# Fitting a nanobody to a bacterial DUF433 protein

A phenylalanine sits among acidic side chains on a largely helical face of the target, a bacterial DUF433 domain-containing protein. This mix of oily and charged surface is the site the nanobody covers.

Target sequence: MPIMATATLDWSDCPLVEVIPGKVSGAPLLKNTRLPVEAITGNYDAFREEGLSPDEAIAETLDCYPEAGLDAIKAILSYRAAHQFQAQL

Starting nanobody: DVQLVESGGGLVQAGGSLGLSCAASGTITNIRLMGWYRQAPGKQREMVATSYSTGLTKYADSAKGRFTISRDNAKNTVYLQMNSLKPEDTAVYYCNYGVIDSDGRFHKYWGQGTQVTVSS

A model of the two together, with the target as the first chain:
């Protein structure tokens, strides 16, 4: 088993993400929406686990949440990738 | 409760064809994929074909060129046309639907399976 680093992802520095107490239980949300960032990343990951390429998984995620828009989905995923990578040793 | 029901399985000679279908009983919404998996005795369940809501389709290498997945979104029904069948295609075939629930979480439903037996 490879050694798995514990990742802590802080969305507070992401310009597209807001945390508002009392809104969706304080979950990190795509700004000006009620869409949890975890819905975007979680569905993307589920499609990747189905064997889809990154671009295919993005297209399916956009189909699930067209209100997010392609650019926002890509930015959320890029932010996570950069910060998950930085959190790993 | 949502229940997936496969039909169309049976016994067929090598080189023959079968069409499978799968429909949901009950209300199911927000379906993002409909697919077919199979499991032969002593083997792990493997993907055969999957249709995504964007229109993307994926096939296992063993199915490409012989099997065709299609769907009727109005009936929440998925089909698998299997041509040029080989004894190696003998398996229980399961349909599955992937949905996004009200919490935004991805959830899979599985059918009970239908037996396909291809005789030499």
């Amino acid at each position: 088993m490879p050694i798995m680093a514990t990742a802590t992802l802080d969305w507070s520095d992401c310009p597209l993400v807001e945390v508002i107490p009392g809104k969706v239980s304080g979950a990190p949300l795509l700004k000006n929406t009620r869409l949890p960032v975890e819905a975007i990343t979680g569905n993307y990951d589920a499609f990747r686990e189905e064997g889809l390429s990154p671009d295919e998984a993005i297209a399916e995620t956009l189909d699930c949440y067209p209100e997010a828009g392609l650019d926002a989905i890509k930015a959320i995923l890029s932010y996570r990738a950069a910060h998950q990578f930085q959190a790993q040793l | 409760d949502v229940q997936l029901v496969e039909s169309g399985g049976g016994l067929v000679q090598a080189g023959g064809s079968l069409g499978l279908s799968c429909a949901a009983s009950g209300t199911i919404t927000n379906i993002r994929l409909m697919g077919w998996y199979r499991q032969a005795p002593g083997k792990q369940r493997e993907m055969v074909a999957t249709s995504y809501s964007t229109g993307l389709t994926k096939y296992a290498d063993s199915a490409k060129g012989r099997f065709t997945i299609s769907r009727d979104n109005a009936k929440n029904t998925v089909y698998l046309q299997m041509n040029s069948l080989k004894p190696e295609d003998t398996a229980v075939y399961y349909c599955n639907y992937g949905v996004i629930d009200s919490d935004g979480r991805f959830h899979k439903y599985w059918g009970q399976g239908t037996q396909v037996t291809v005789s030499s």

All structures and binding effects here come from computation, not experiment. Residues are numbered sequentially along each chain, not by an antibody scheme. Each mutant is compared with the parent, meaning the best design up to that point.

## Thr54→Lys

In the binder's CDR2 loop, Thr54 hydrogen-bonds to target Glu60 and rests against Glu60 and Asp63. Does lysine here make binding weaker or stronger?

Prediction: Neither, so the parent stays. Lys54 lies against target Ala59, Glu60 and Asp63 and bonds to Glu60 through its backbone. Binder Arg32 gains a salt bridge to Glu60, while binder Tyr52 loses its packing on target Phe47 and Glu60. Such gains and losses may cancel.

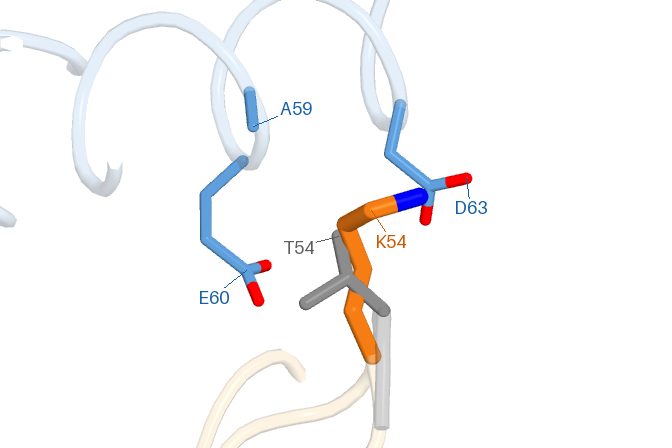
Thr54→Lys beside target Ala59, Glu60 and Asp63, with the old side chain gray, the new one orange and target residues blue. Dashes in these pictures mark polar contacts in a single prediction; only those that persist from model to model count as bonds in the text.

## Leu56→Lys

Binder Leu56, also in CDR2, nestles against target Leu52 and Glu56. Would lysine improve on the parent?

Prediction: No, it is a large step backward. The mutant has no reliable bound structure, so its contacts are unknown. A charged side chain is probably a poor partner for target Leu52, even with an acid nearby.

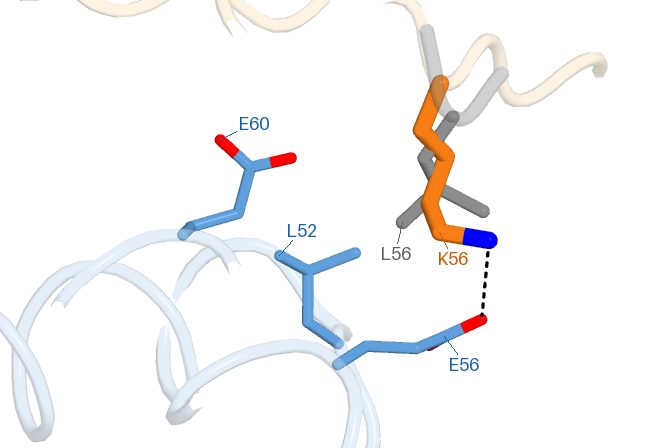
Leu56→Lys with target Leu52, Glu56 and Glu60.

## Leu56→Asp

Aspartate now replaces the same binder leucine beside target Leu52 and Glu56. Is this mutant a poorer binder than the parent?

Prediction: Yes, far poorer. Again the nanobody cannot be placed with confidence. Aspartate offers little nonpolar surface to Leu52 and may also repel target Glu56.

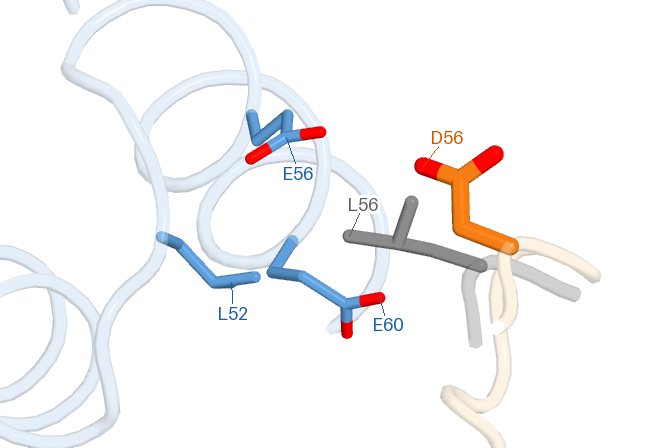
Leu56→Asp with target Leu52, Glu56 and Glu60.

## Arg32→Ile

In CDR1, binder Arg32 leans on target Phe47 and Cys64, forms a salt bridge with Asp63 and hydrogen-bonds to that residue's backbone. Weaker or stronger with isoleucine?

Prediction: Much weaker, and no trustworthy arrangement of the complex emerges. Isoleucine can supply nonpolar contact but neither polar link to Asp63, which likely accounts for the loss.

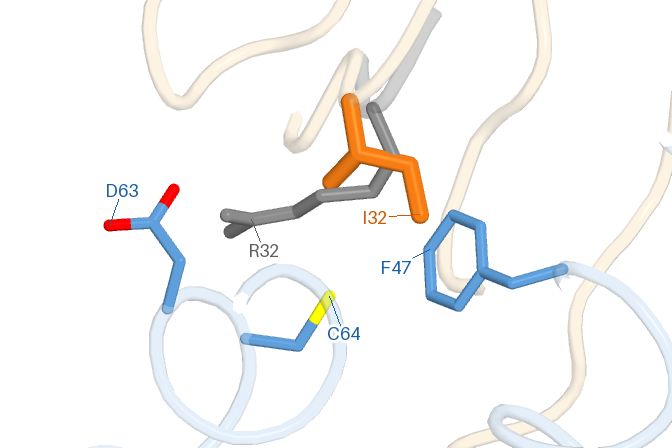
Arg32→Ile with target Phe47, Asp63 and Cys64.

## Ser53→Arg

Binder Ser53, in CDR2, hydrogen-bonds to target Asp63. Is arginine expected to be an improvement?

Prediction: Yes, an improvement, and this mutant becomes the parent. Arg53 forms a salt bridge with the same aspartate. A positive charge plausibly suits this acidic patch better than a neutral hydroxyl does.

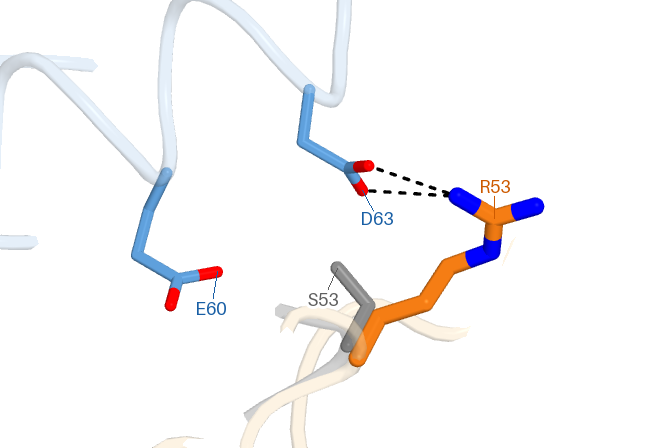
Ser53→Arg with target Glu60 and Asp63.

## Phe106→Asn

In CDR3, the ring of binder Phe106 covers target Ala46 and Phe47. Does asparagine make a poorer binder?

Prediction: Yes, a much poorer one. Asn106 hydrogen-bonds to target Asn43 but abandons Ala46 and Phe47. Among other shifts, binder Leu33 comes away from target Glu50. The new bond apparently cannot repay the lost hydrophobic contact.

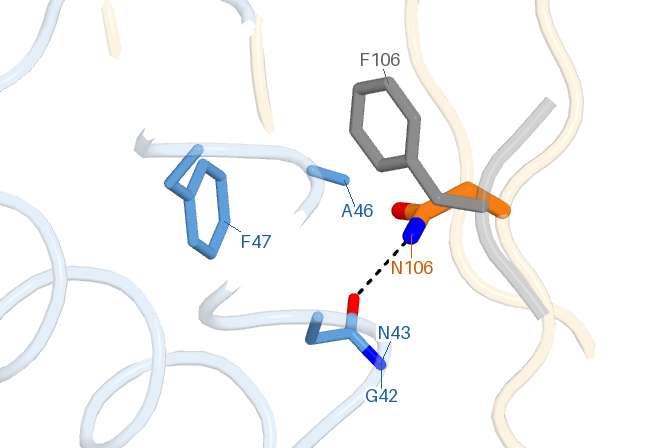
Phe106→Asn with target Gly42, Asn43, Ala46 and Phe47.

## Gly104→Thr

Binder Gly104, in CDR3, makes backbone hydrogen bonds to target Asn43 and Tyr65. Is binding weaker or stronger with threonine?

Prediction: Stronger, and the change joins Arg53 in the parent. Thr104 keeps the bond to Asn43, gives up the one to Tyr65 and settles against target Ala39. The added packing may help, as may a stiffer loop once glycine is gone.

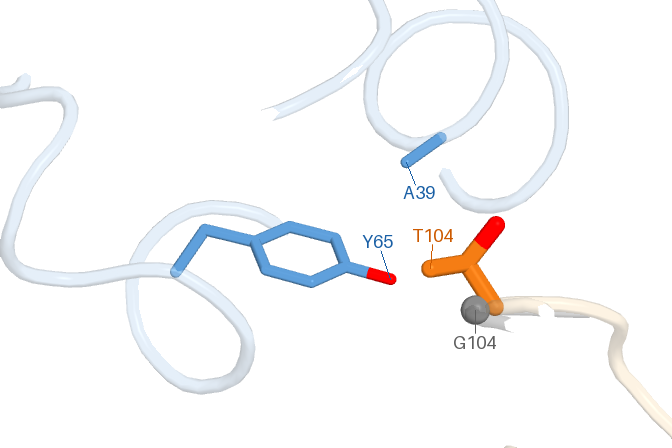
Gly104→Thr with target Ala39 and Tyr65.

## Ile100→Val

Binder Ile100, in CDR3, fits against target Asn43 and Cys64. Would the smaller valine improve on the parent?

Prediction: No, the two are roughly equal, and isoleucine stays. Val100 only grazes target Asn43, Cys64 and Tyr65, which suggests that the snugger fit of isoleucine contributes little.

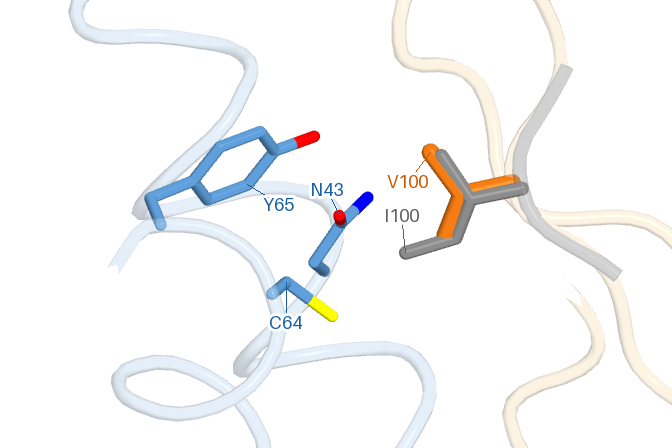
Ile100→Val with target Asn43, Cys64 and Tyr65.

## Tyr52→Phe

Binder Tyr52, in CDR2, sits against target Phe47, Leu52 and Glu60. Is the binder poorer with phenylalanine, which lacks the hydroxyl?

Prediction: Yes, poorer. The ring keeps those partners and adds target Glu50, which also gains a hydrogen bond from binder Tyr37. Binder Thr104, however, loses its backbone bond to target Asn43. That may matter, but the contacts at the ring itself do not explain the decline.

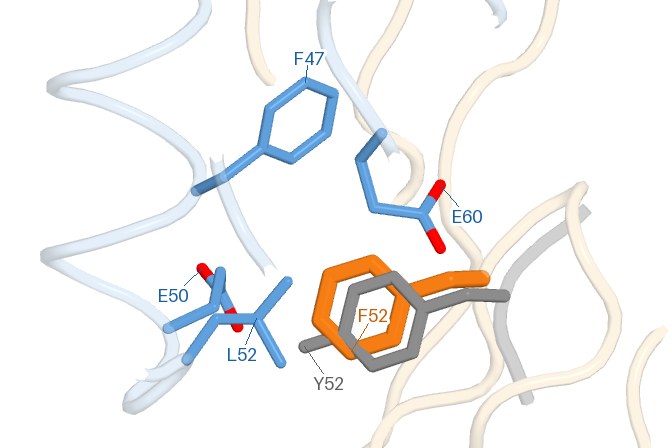
Tyr52→Phe with target Phe47, Glu50, Leu52 and Glu60.

## Thr54→Asn

Binder Thr54 still hydrogen-bonds to target Glu60 and presses on Glu60 and Asp63. Weaker or stronger with asparagine?

Prediction: Much weaker. Asn54 retains a hydrogen bond to Glu60 and contact with Asp63, but no longer packs against Glu60. Threonine and the tolerated lysine both do, so that fit may count, although it hardly explains so large a drop.

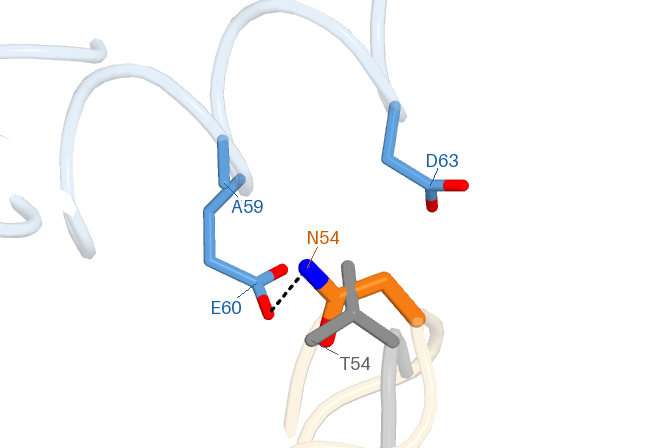
Thr54→Asn with target Ala59, Glu60 and Asp63.

## Leu56→Ser

Serine puts a small, uncharged side chain where binder Leu56 meets target Leu52 and Glu56. Is that an improvement on the parent?

Prediction: No, a large step backward. Ser56 merely brushes Glu56 and loses Leu52, and new hydrogen bonds elsewhere in CDR2 do not compensate. Since serine carries no charge, lost hydrophobic packing looks like the problem it shares with lysine and aspartate.

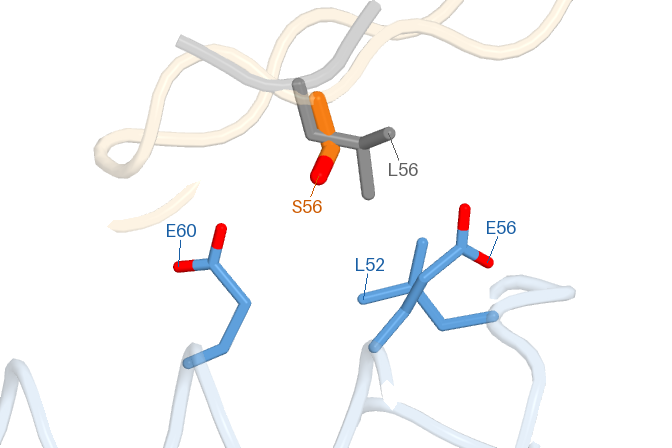
Leu56→Ser with target Leu52, Glu56 and Glu60.

## Phe106→Met

In the current parent, binder Phe106 rests on target Ala46. Is the methionine mutant a poorer binder?

Prediction: No, it is a better binder and becomes the parent. Met106 reaches both Ala46 and Phe47 and bonds to target Asn43 through its backbone. Next door, binder Arg105 gains contact with target Gly42 and Ala46 and a salt bridge to Glu49, though binder Thr104 leaves target Ala39. A flexible nonpolar chain may let the whole loop seat better.

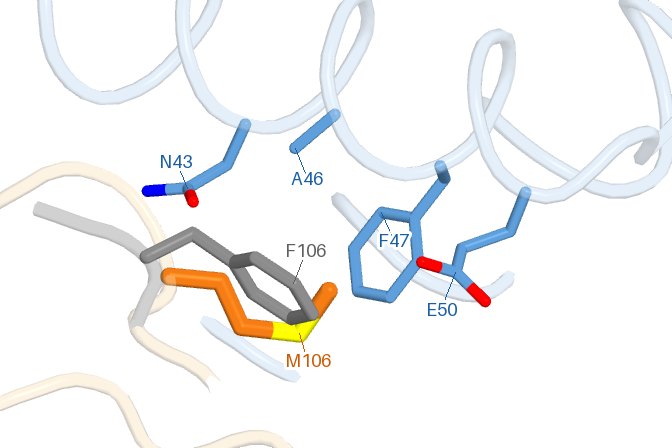
Phe106→Met with target Asn43, Ala46, Phe47 and Glu50.

## Asp103→Tyr

Binder Asp103, in CDR3, touches target Pro36. Does tyrosine weaken or strengthen binding?

Prediction: Neither, and aspartate stays. Tyr103 spreads across target Leu35, Pro36, Ala39 and Tyr65, and the backbone of binder Ser102 gains a hydrogen bond to Tyr65. The contacts do not reveal why this wider footprint brings no benefit.

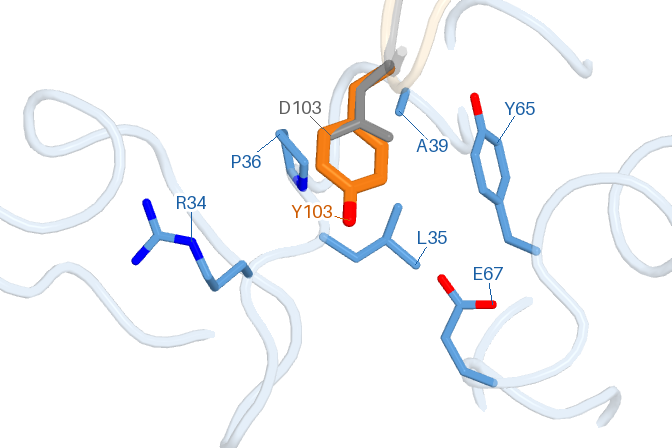
Asp103→Tyr with nearby target residues, including Leu35, Pro36, Ala39 and Tyr65.

## Ser102→Asp

Binder Ser102, in CDR3, makes only glancing contact with target Tyr65. Would aspartate improve on the parent?

Prediction: No, it is a step backward. Asp102 finds no lasting partner, while binder Arg32 and Arg105 lose their packing on target Asp63 and Ala46, respectively. Another negative charge beside binder Asp103 might unsettle the loop or be unwelcome near an acidic target.

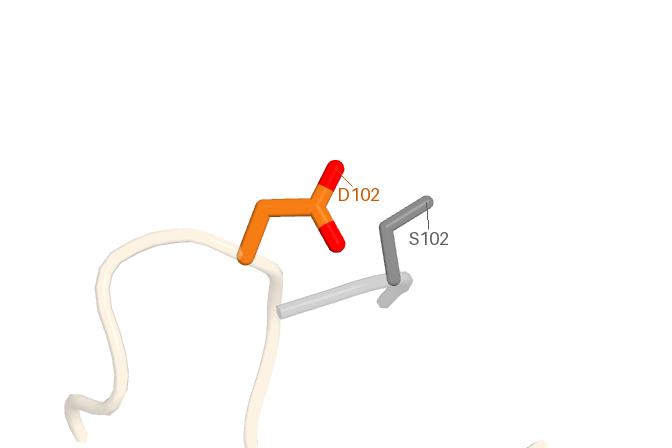
Ser102→Asp, with the parent overlaid on the mutant's pose and no target residue near enough to draw.

## Leu56→Glu

Glutamate takes the place of binder Leu56 against target Leu52 and Glu56. Is the result a poorer binder?

Prediction: Yes, poorer. The new glutamate still touches the target's Glu56, bringing like charges together, and contact with target Leu52 disappears. Repulsion probably adds to the cost of removing leucine's hydrophobic surface.

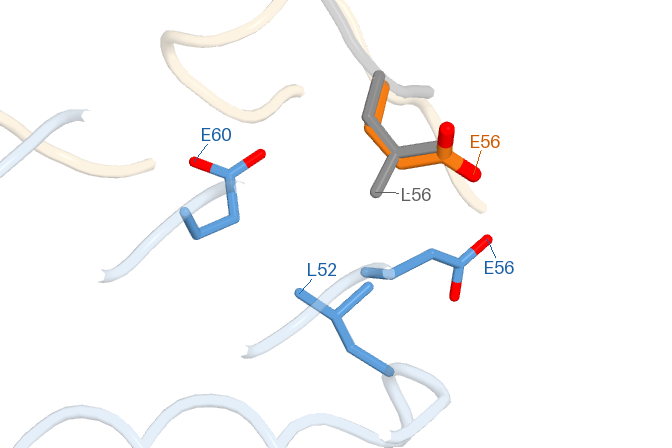
Leu56→Glu on the binder, with target Leu52, Glu56 and Glu60.

## Met106→Thr

Binder Met106 lies across target Ala46 and Phe47, its backbone bonded to Asn43. Weaker or stronger with threonine?

Prediction: Much weaker. Thr106 keeps the backbone bond and adds a side-chain bond to Asn43, but loses Ala46 and Phe47. As with asparagine here, new polar contacts seem a poor trade for covering this nonpolar patch.

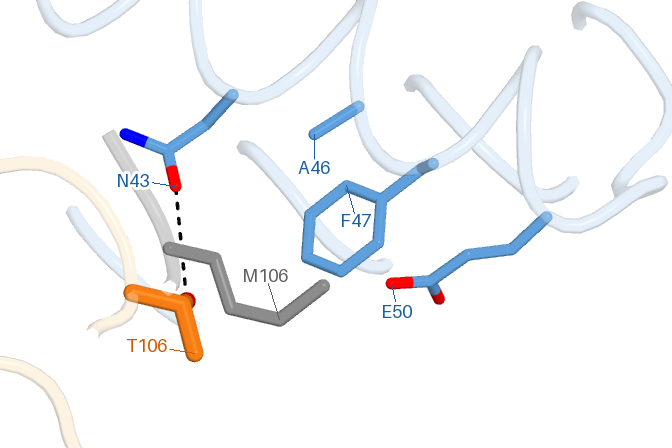
Met106→Thr with target Asn43, Ala46, Phe47 and Glu50.

## What does this target want from a binder?

The best design overall carries Ser53→Arg + Gly104→Thr + Phe106→Met. It is predicted to bind far better than the starting nanobody, and its interface is modelled with confidence.

Final nanobody: DVQLVESGGGLVQAGGSLGLSCAASGTITNIRLMGWYRQAPGKQREMVATSYRTGLTKYADSAKGRFTISRDNAKNTVYLQMNSLKPEDTAVYYCNYGVIDSDTRMHKYWGQGTQVTVSS

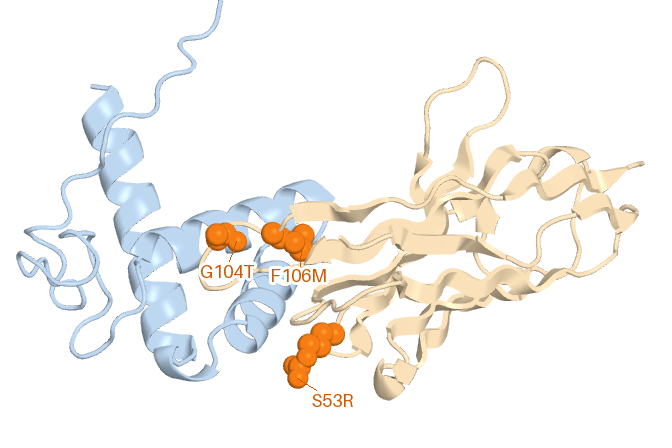
The whole final complex, with the target pale blue, the binder pale orange and the side chains that differ from the start as orange spheres.

The predictions favor positive side chains facing the target's acids. Binder Arg32 and Arg53 both pair with target Asp63. Binder Lys58, Arg105 and Lys108 bridge to target Glu56, Glu49 and Glu50, respectively, although no mutant tests them.

They also favor hydrophobic cover between those charges: leucine at binder position 56 for target Leu52, and a long nonpolar side chain at 106 for target Ala46 and Phe47, with methionine ahead of phenylalanine. Elsewhere on the binder, tyrosine is preferred to phenylalanine at 52 and threonine to glycine at 104. Position 54 accepts threonine or lysine, 100 isoleucine or valine, and 103 aspartate or tyrosine.

The predictions argue against polar or charged residues at binder position 56 and short polar ones at 106, even where they add hydrogen bonds. They likewise disfavor isoleucine at 32, asparagine at 54 and aspartate at 102.